# Editing an antibody Fv against a cyclophilin-like target

The starting design is an antibody Fv of 225 residues, modelled against a cyclophilin TM1367-like domain-containing protein from Bacteroidota. All structures and binding effects described here are computed, and none is measured. Numbering is sequential along each chain.

Target: MMINIRFPRYRVEAELYDTPTGHALYDSLPITRNVIRWGDEIYFEVPVTSILEPGAKAEVQAGDLAYWPNMPAFCIFFGPTPVSRGAQPVAASPVNVVGRLKVLDLQQLKGIHEGENVTLERVS

Starting design: VH: EVQLQESGPSLVKPSQTLSLTCSVTGVSVTSGELNWIRKFPGNKFEYMGYISDSGYIDYNPSLKSRISFTRDTSKNQFYLKLNSVTTEDTATYYCAIGPDLIWGAGTTVTVSS VL: DVVMTQSPVSLPVSLGDQASISCRSSQSLLHPLLGLFLHWFLQKPGQSPKLLIYKGSNRASGVPDRFSGSGSGTDFTFKISRVEAEDLGVYFCFQDFTRPITFGGGTKLEIK

Co-folded model of the target and the binder:
């Protein structure tokens, strides 16, 4: 399932995986929120209730999109977080990996600041 | 006991490259994140960046075009190079290790003709 | 970058007084699971910086219980309940919620 992730000055396409959480996210689009930054992670609350799926994990990859049930949040990982020990992104607790970015542009993603607008939407 | 000590020139001319060494004792340079941090006159600290235990490097974007980090595990040393210095690079330079931030004593560098 | 604003710049005290130092951040430093990403350190003249409080309120190893920290997501307070001569120096807050790490401008604790 293809989506757009749109910021004021940057847009990137992403794929949501064919998982229960991925479908629930896709069916809830569009979503517009303000970004929270936590290291090299962007996250924001989503109106999706889901549970952790088999294969939920904290150690993810740059470019991964994830669902974090604690807020609940949609997460975009693009580098180390404050709990990472190296280059690998690490979530604060296990997440469902629900997709990935089509292009990982670190300079663009690192330039997205706390409180900036973000829209998730379907590619029609 | 973990100790870090910075060393290098106290005076560097504008346009030259500043090279500093952080010597680490009590732990390996690969046992945690190694950081360079500088303090300008007037108590203003600037985080310069780090090298992770696995060798991942992240520089402060304000310095990225001029800065490089390296390390030598056999000498247990961590290095800073800062190219094309100006008088605005006059500061006390510190290395620090780990999430607990154990700091070195610092070394003062003046950039002047 | 996250702006850290620290006040006062200078804090004259008498020995035995309570001291209170304020720090504000331009964005929230509160993680909903992991807590505050705000820390305090002291630099005495001619010495290395020393971590005092981490994650808003936790004392680092060997730090006396007269030192304390508290705060919300953007407003933080550091306190010394009874100032001793060894406490004099410059106190700094800093955040590592996001990169680059940024620091407050410092508060000099000095004899009145």

In light-chain CDR-L1, His31, Pro32, Leu33, Leu34 and Phe37 cover a largely nonpolar patch formed by target Trp38, Trp68, Pro82 and Ala92, while Gln27 rests against target Glu114. Light-chain Phe97, in CDR-L3, lies against target Arg37 and Trp38 and hydrogen-bonds backbone to backbone with target Gly39. In heavy-chain CDR-H2, Tyr56 sits on target Pro80, Gly86 and Ala87, and Asp53 forms a salt bridge with target Arg85.

## Candidate 1

After heavy-chain Ser52Gly + light-chain Asp96Glu + Phe97Gly, the binder is predicted to hold the target far more loosely than the starting design does. No reliable bound structure emerges. Heavy-chain Ser52 only grazes target Arg85 and Gly86, and light-chain Asp96 only grazes target Pro82. Losing the light-chain Phe97 ring from target Arg37 and Trp38 is therefore the likeliest cause, although it is not tested alone. The edits are dropped.

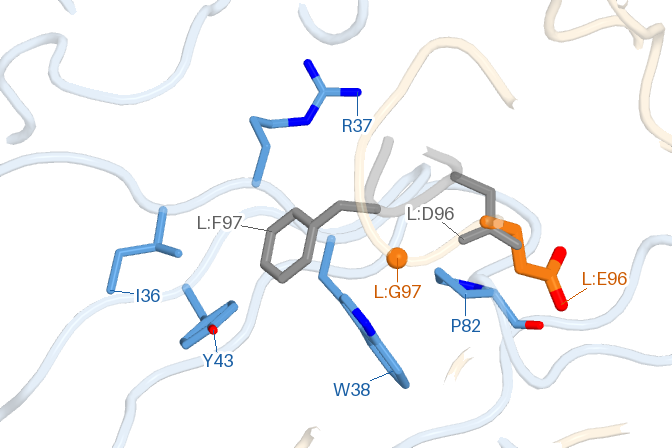
Light-chain Phe97Gly + Asp96Glu near target Arg37, Trp38 and Pro82, with old side chains in gray, new ones in orange and target residues in blue. Each close-up shows one of several predicted models, with close polar atoms joined by dashes; the text goes by what most predictions agree on, which may be fewer bonds.

## Candidate 2

Heavy-chain Gly32Asp + light-chain Gln27Met is expected to have little effect on affinity. Heavy-chain position 32, in CDR-H1, goes from no stable contact to a salt bridge with target Arg85, and light-chain Met27 leans on target Glu114 as glutamine does. The new charge pair may add little because heavy-chain Asp53 already pairs with that arginine. The starting design remains the best design so far.

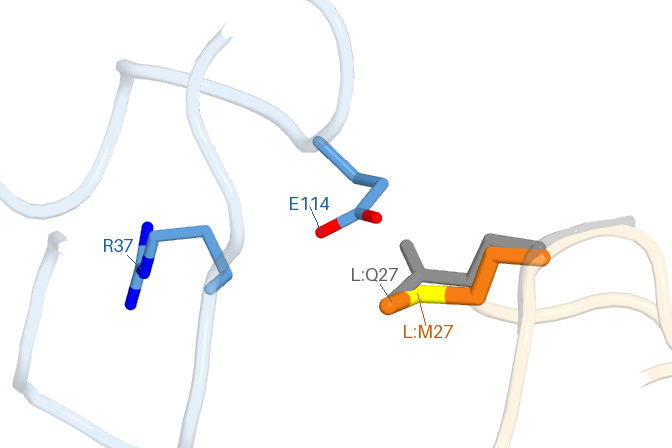
Light-chain Gln27Met beside target Arg37 and Glu114.

## Candidate 3

The binder bearing heavy-chain Tyr50Trp + light-chain Leu34Val + Phe37Leu is predicted to underperform the best design so far by a wide margin. Its placement becomes uncertain. Light-chain Leu34 and Phe37 both contact target Trp38, and reach target Ala92 and Pro82 respectively, so shrinking both plausibly leaves this patch poorly covered. Enlarging heavy-chain Tyr50, which brushes target Pro80, could also contribute. None of the edits is kept.

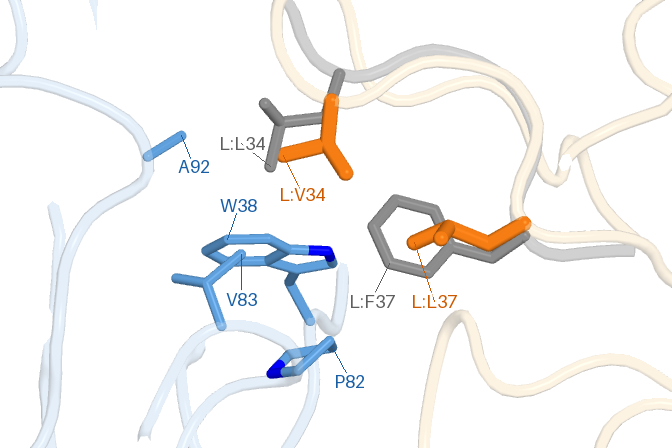
Light-chain Leu34Val + Phe37Leu near target Trp38, Pro82, Val83 and Ala92.

## Candidate 4

With heavy-chain Ser52Asp + light-chain Asp96Asn, predicted binding shows essentially no change from the best design so far. Heavy-chain Asp52 turns a glancing contact into a hydrogen bond with the backbone of target Gly86. Light-chain Asn96 stays in marginal contact with target Pro82, but light-chain Phe37 loses its hold on that proline. The gain and loss may cancel, and the edits are set aside.

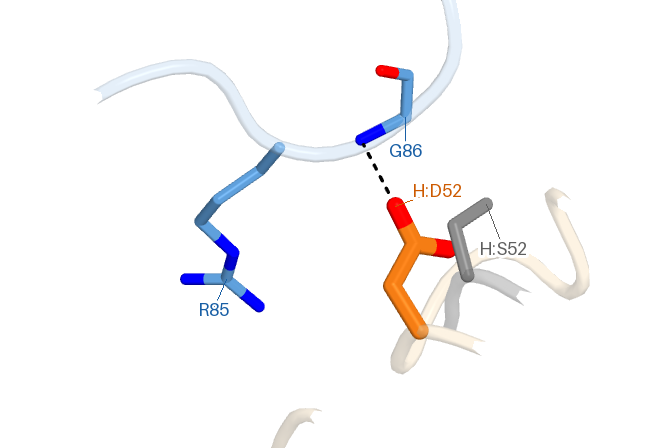
Heavy-chain Ser52Asp beside target Arg85 and Gly86.

## Candidate 5

After heavy-chain Gly32Asp + Asp53Val + light-chain Gln27Met + Thr98Asn, the modelled binder holds the target more tightly than the best design so far does. Light-chain Thr98 only skims target Arg37 and Gly39, whereas Asn98 hydrogen-bonds to the backbone of both and rests against the arginine. An amide can both donate and accept hydrogen bonds, which suits exposed backbone.

Heavy-chain Val53 gives up the salt bridge and retains only light contact with target Arg85. Heavy-chain Asp32 makes no stable contact this time, and light-chain Met27 stays on target Glu114. Since those last two edits are neutral together in candidate 2, the gain probably involves light-chain Asn98, heavy-chain Val53 or both. All four edits are carried forward.

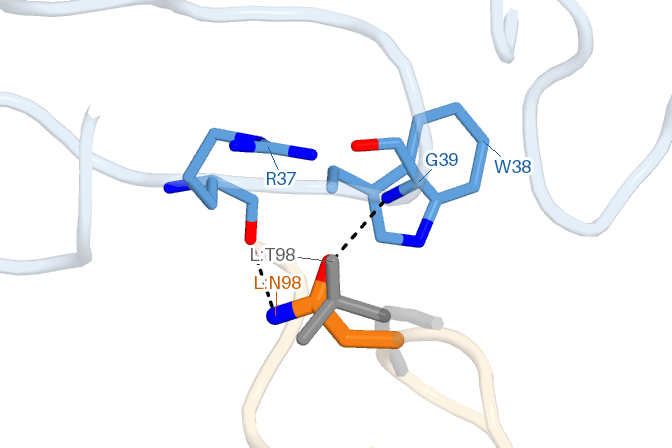
Light-chain Thr98Asn beside target Arg37, Trp38 and Gly39.

## Candidate 6

The predicted effect of heavy-chain Ser54Asn + Tyr56Val + light-chain Leu33His on affinity is strongly detrimental. The complex cannot be modelled with confidence. Valine lacks the broad ring that heavy-chain Tyr56 lays over target Pro80, Gly86 and Ala87, and histidine is more polar than light-chain Leu33, which contacts target Trp68 and Ala92. Either change could explain the loss, and heavy-chain Ser54, at the fringe of target Gly86, cannot be excluded. The edits are dropped.

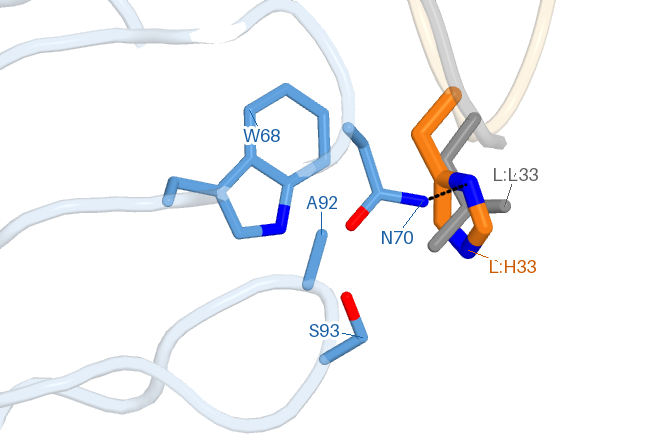
Light-chain Leu33His near target Trp68, Asn70, Ala92 and Ser93.

## Candidate 7

The binder bearing heavy-chain Pro99Lys + light-chain Met27Gln is predicted to outperform the best design so far. Heavy-chain Pro99, in CDR-H3, has no stable target contact, but lysine hydrogen-bonds to the backbone of target Pro82 and Ser84. Its long, amine-tipped side chain is well suited to reaching loop carbonyls. The restored light-chain Gln27 still contacts target Glu114, so the lysine is the more evident explanation, though it is not isolated. Both edits are carried forward.

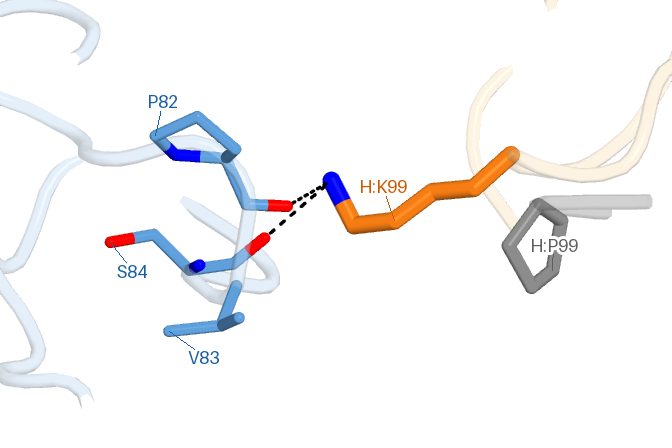
Heavy-chain Pro99Lys beside target Pro82, Val83 and Ser84.

## Candidate 8

With heavy-chain Glu33Asp + Leu34Trp + light-chain Gln27Met, predicted binding regresses from the best design so far. Heavy-chain position 33 gains only a faint contact with target Arg85, heavy-chain position 34 still has no stable contact, and light-chain Met27 remains on target Glu114. Heavy-chain Lys99, however, loses its hydrogen bond to target Pro82, which suggests that the CDR-H1 edits disturb the neighbouring loop. The edits are not kept.

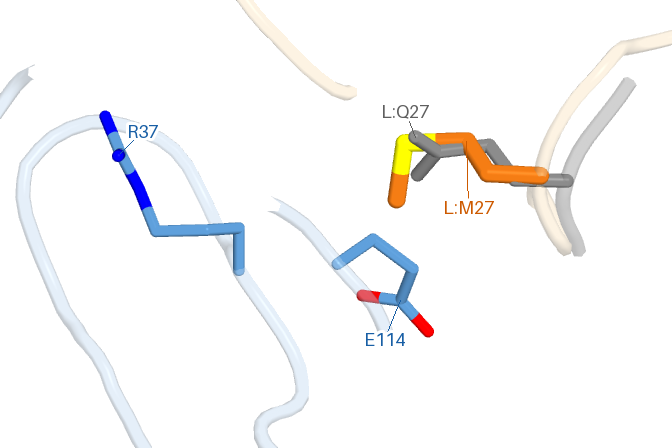
Light-chain Gln27Met with target Arg37 and Glu114.

## Candidate 9

After heavy-chain Asp32Tyr + light-chain Gln27Tyr + Phe97Leu, the binder is expected to hold the target much more loosely than the best design so far does. No dependable binding arrangement is found. Before the edits, light-chain Phe97 lies against target Ile36 and Trp38 and bonds to the Gly39 backbone. Leucine is hydrophobic but has no flat aromatic face, which may matter here. The tyrosines also add bulk, at a heavy-chain site without stable contact and beside target Glu114. All three edits are dropped.

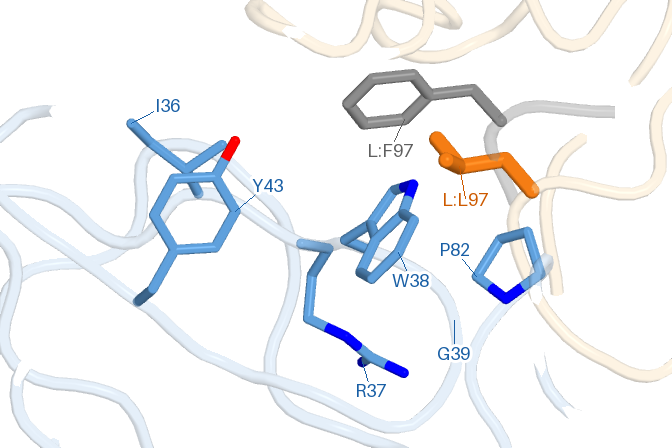
Light-chain Phe97Leu near target Ile36, Arg37, Trp38 and Gly39.

## Candidate 10

The computed effect of heavy-chain Ser52Thr + light-chain Leu33Tyr + Leu34Phe + Phe97Leu on affinity is severely detrimental. The model gives no trustworthy placement. The light-chain leucines fit against target Trp38, Trp68 and Ala92, where rigid rings may be hard to accommodate. The candidate also removes the light-chain Phe97 ring and adds a branch at heavy-chain position 52, close to target Arg85 and Gly86, so the causes cannot be separated. Nothing is carried forward.

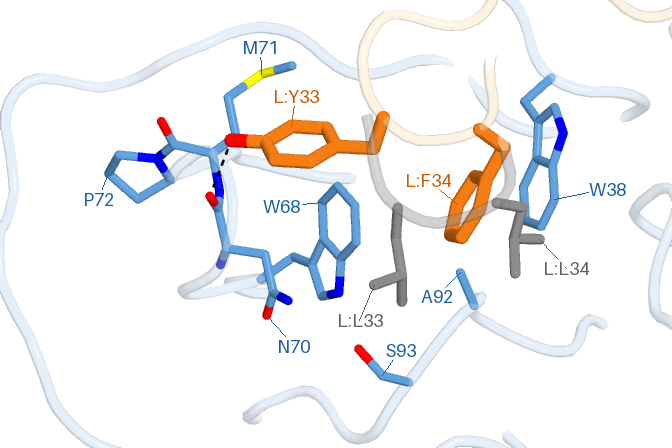
Light-chain Leu33Tyr + Leu34Phe near target Trp38, Trp68 and Ala92.

## Candidate 11

The binder bearing heavy-chain Asp32Asn + Ser52Tyr + light-chain Asp96Ala + Asn98Tyr is predicted to fall far short of the best design so far. Its bound position is unresolved. Tyrosine removes the light-chain Asn98 amide that bonds to target Arg37 and Gly39, and at heavy-chain position 52 it may crowd target Arg85 and Gly86. The other two edits affect residues with little or no target contact. The edits are discarded.

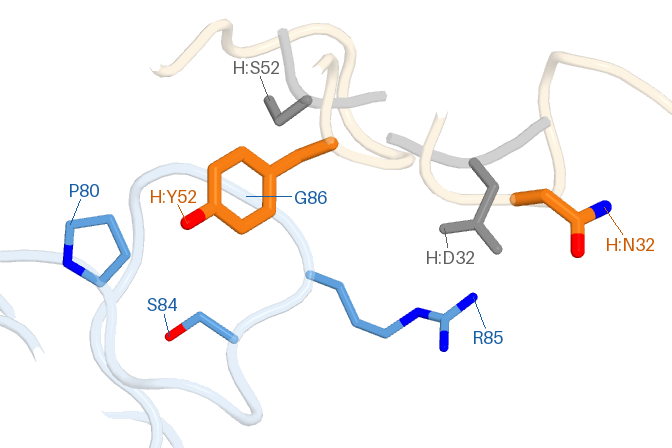
Heavy-chain Ser52Tyr + Asp32Asn near target Pro80, Ser84, Arg85 and Gly86.

## Candidate 12

With heavy-chain Glu33Asp + light-chain Gln27Met, modelled binding is a step back from the best design so far. Heavy-chain Asp33 again picks up a faint contact with target Arg85, and light-chain Met27 keeps the contact with target Glu114. These contacts do not explain the decline. The result does show that the pair is unfavorable even without the heavy-chain Leu34Trp of candidate 8. Neither edit is kept.

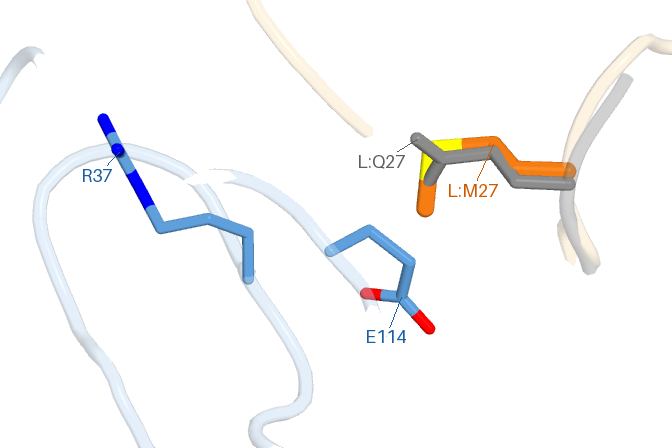
Light-chain Gln27Met near target Arg37 and Glu114.

## Candidate 13

After heavy-chain Glu33Asp + Tyr50Glu + Asp58Glu, the binder is predicted to hold the target more tightly than the best design so far does. Heavy-chain position 33 has no stable contact before or after, and position 50 gives up its slight contact with target Pro80. Heavy-chain position 58 trades a marginal contact with target Lys110 for proximity to target Asp40, a like charge that would ordinarily repel.

The edited side chains thus offer no direct explanation. Heavy-chain Ser54 gains a backbone-to-backbone hydrogen bond with target Arg85, so CDR-H2 may settle into a better position. All three edits are carried forward, including the Glu33Asp present in two weaker candidates.

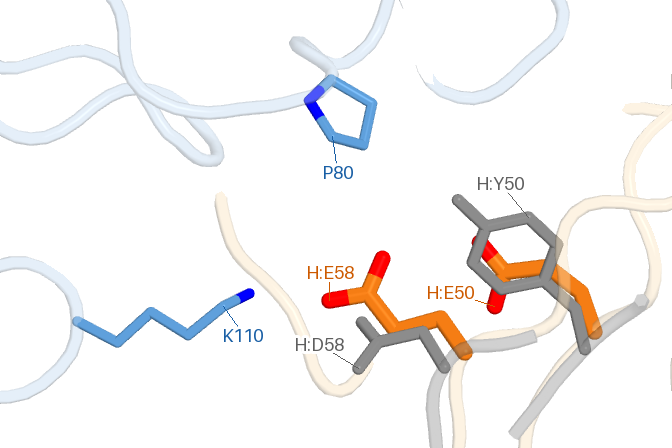
Heavy-chain Asp58Glu + Tyr50Glu near target Pro80 and Lys110.

## Candidate 14

The expected effect of light-chain Leu33Arg + Leu34Tyr on affinity is strongly detrimental. The binder can no longer be placed reliably. Arginine brings a charge to the nonpolar contact with target Trp68 and Ala92, and tyrosine brings a larger, hydroxyl-bearing ring to target Trp38 and Ala92. With the edits confined to these leucines, at least one of them appears important. Both edits are dropped.

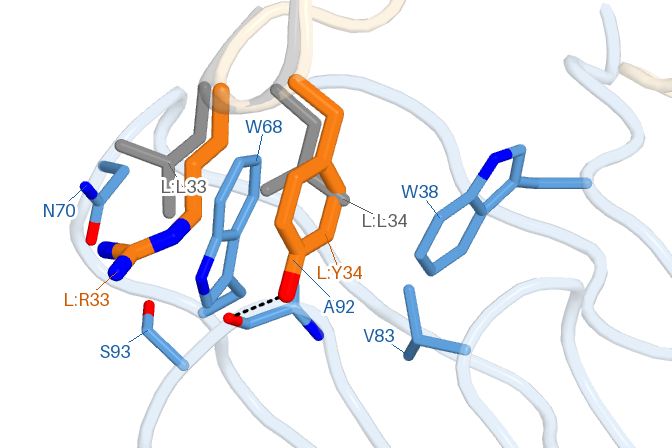
Light-chain Leu33Arg + Leu34Tyr near target Trp38, Trp68 and Ala92.

## Candidate 15

The binder bearing light-chain Leu34Thr + Phe37Leu is predicted to perform far below the best design so far. No convincing complex emerges. Threonine is shorter and more polar than the leucine on target Trp38 and Ala92, and leucine offers less surface than the phenylalanine on target Trp38 and Pro82. This echoes candidate 3 without a heavy-chain edit, supporting the inference that the patch needs full hydrophobic coverage. The edits are not kept.

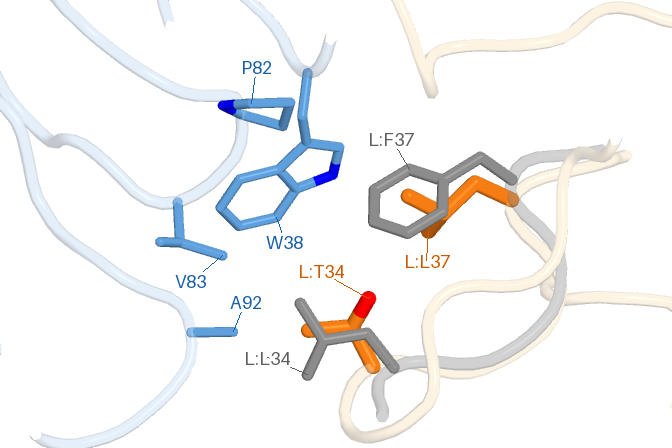
Light-chain Leu34Thr + Phe37Leu near target Trp38, Pro82, Val83 and Ala92.

## The final design

Candidate 13 is the best design overall, with a confidently modelled interface and predicted binding far better than at the start. It carries heavy-chain Gly32Asp + Glu33Asp + Tyr50Glu + Asp53Val + Asp58Glu + Pro99Lys + light-chain Thr98Asn.

Final design: VH: EVQLQESGPSLVKPSQTLSLTCSVTGVSVTSDDLNWIRKFPGNKFEYMGEISVSGYIEYNPSLKSRISFTRDTSKNQFYLKLNSVTTEDTATYYCAIGKDLIWGAGTTVTVSS VL: DVVMTQSPVSLPVSLGDQASISCRSSQSLLHPLLGLFLHWFLQKPGQSPKLLIYKGSNRASGVPDRFSGSGSGTDFTFKISRVEAEDLGVYFCFQDFNRPITFGGGTKLEIK

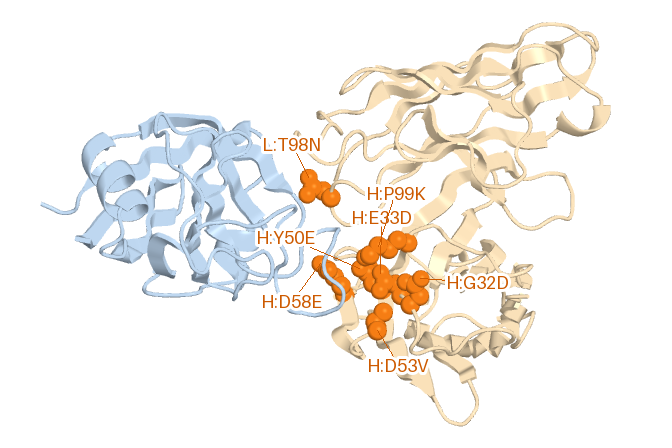
The whole final complex, with the target in pale blue, the binder in pale orange and side chains that differ from the start as orange spheres.

## What the target wants

The predictions favor preserving the hydrophobic contacts around target Trp38 and Trp68: leucines at light-chain positions 33 and 34 and phenylalanines at 37 and 97, alongside His31 and Pro32. They also favor keeping the ring of heavy-chain Tyr56 over target Pro80, Gly86 and Ala87. Every candidate that replaces one of these leucines or aromatic anchors is predicted to bind far worse, although each contains more than one edit.

Around this core, the predicted gains accompany hydrogen bonds to the target backbone. An amide at light-chain position 98 reaches target Arg37 and Gly39, and a lysine at heavy-chain position 99 reaches target Pro82 and Ser84. Target Arg85 is held through backbone hydrogen bonds with heavy-chain Ser31, Val53 and Ser54, and a salt bridge to it appears dispensable.

The predictions argue against shrinking the light-chain hydrophobic side chains, or replacing the leucines with charged, polar or aromatic residues. They also caution against judging an edit by a single contact, since a new salt bridge or hydrogen bond can leave predicted affinity unchanged.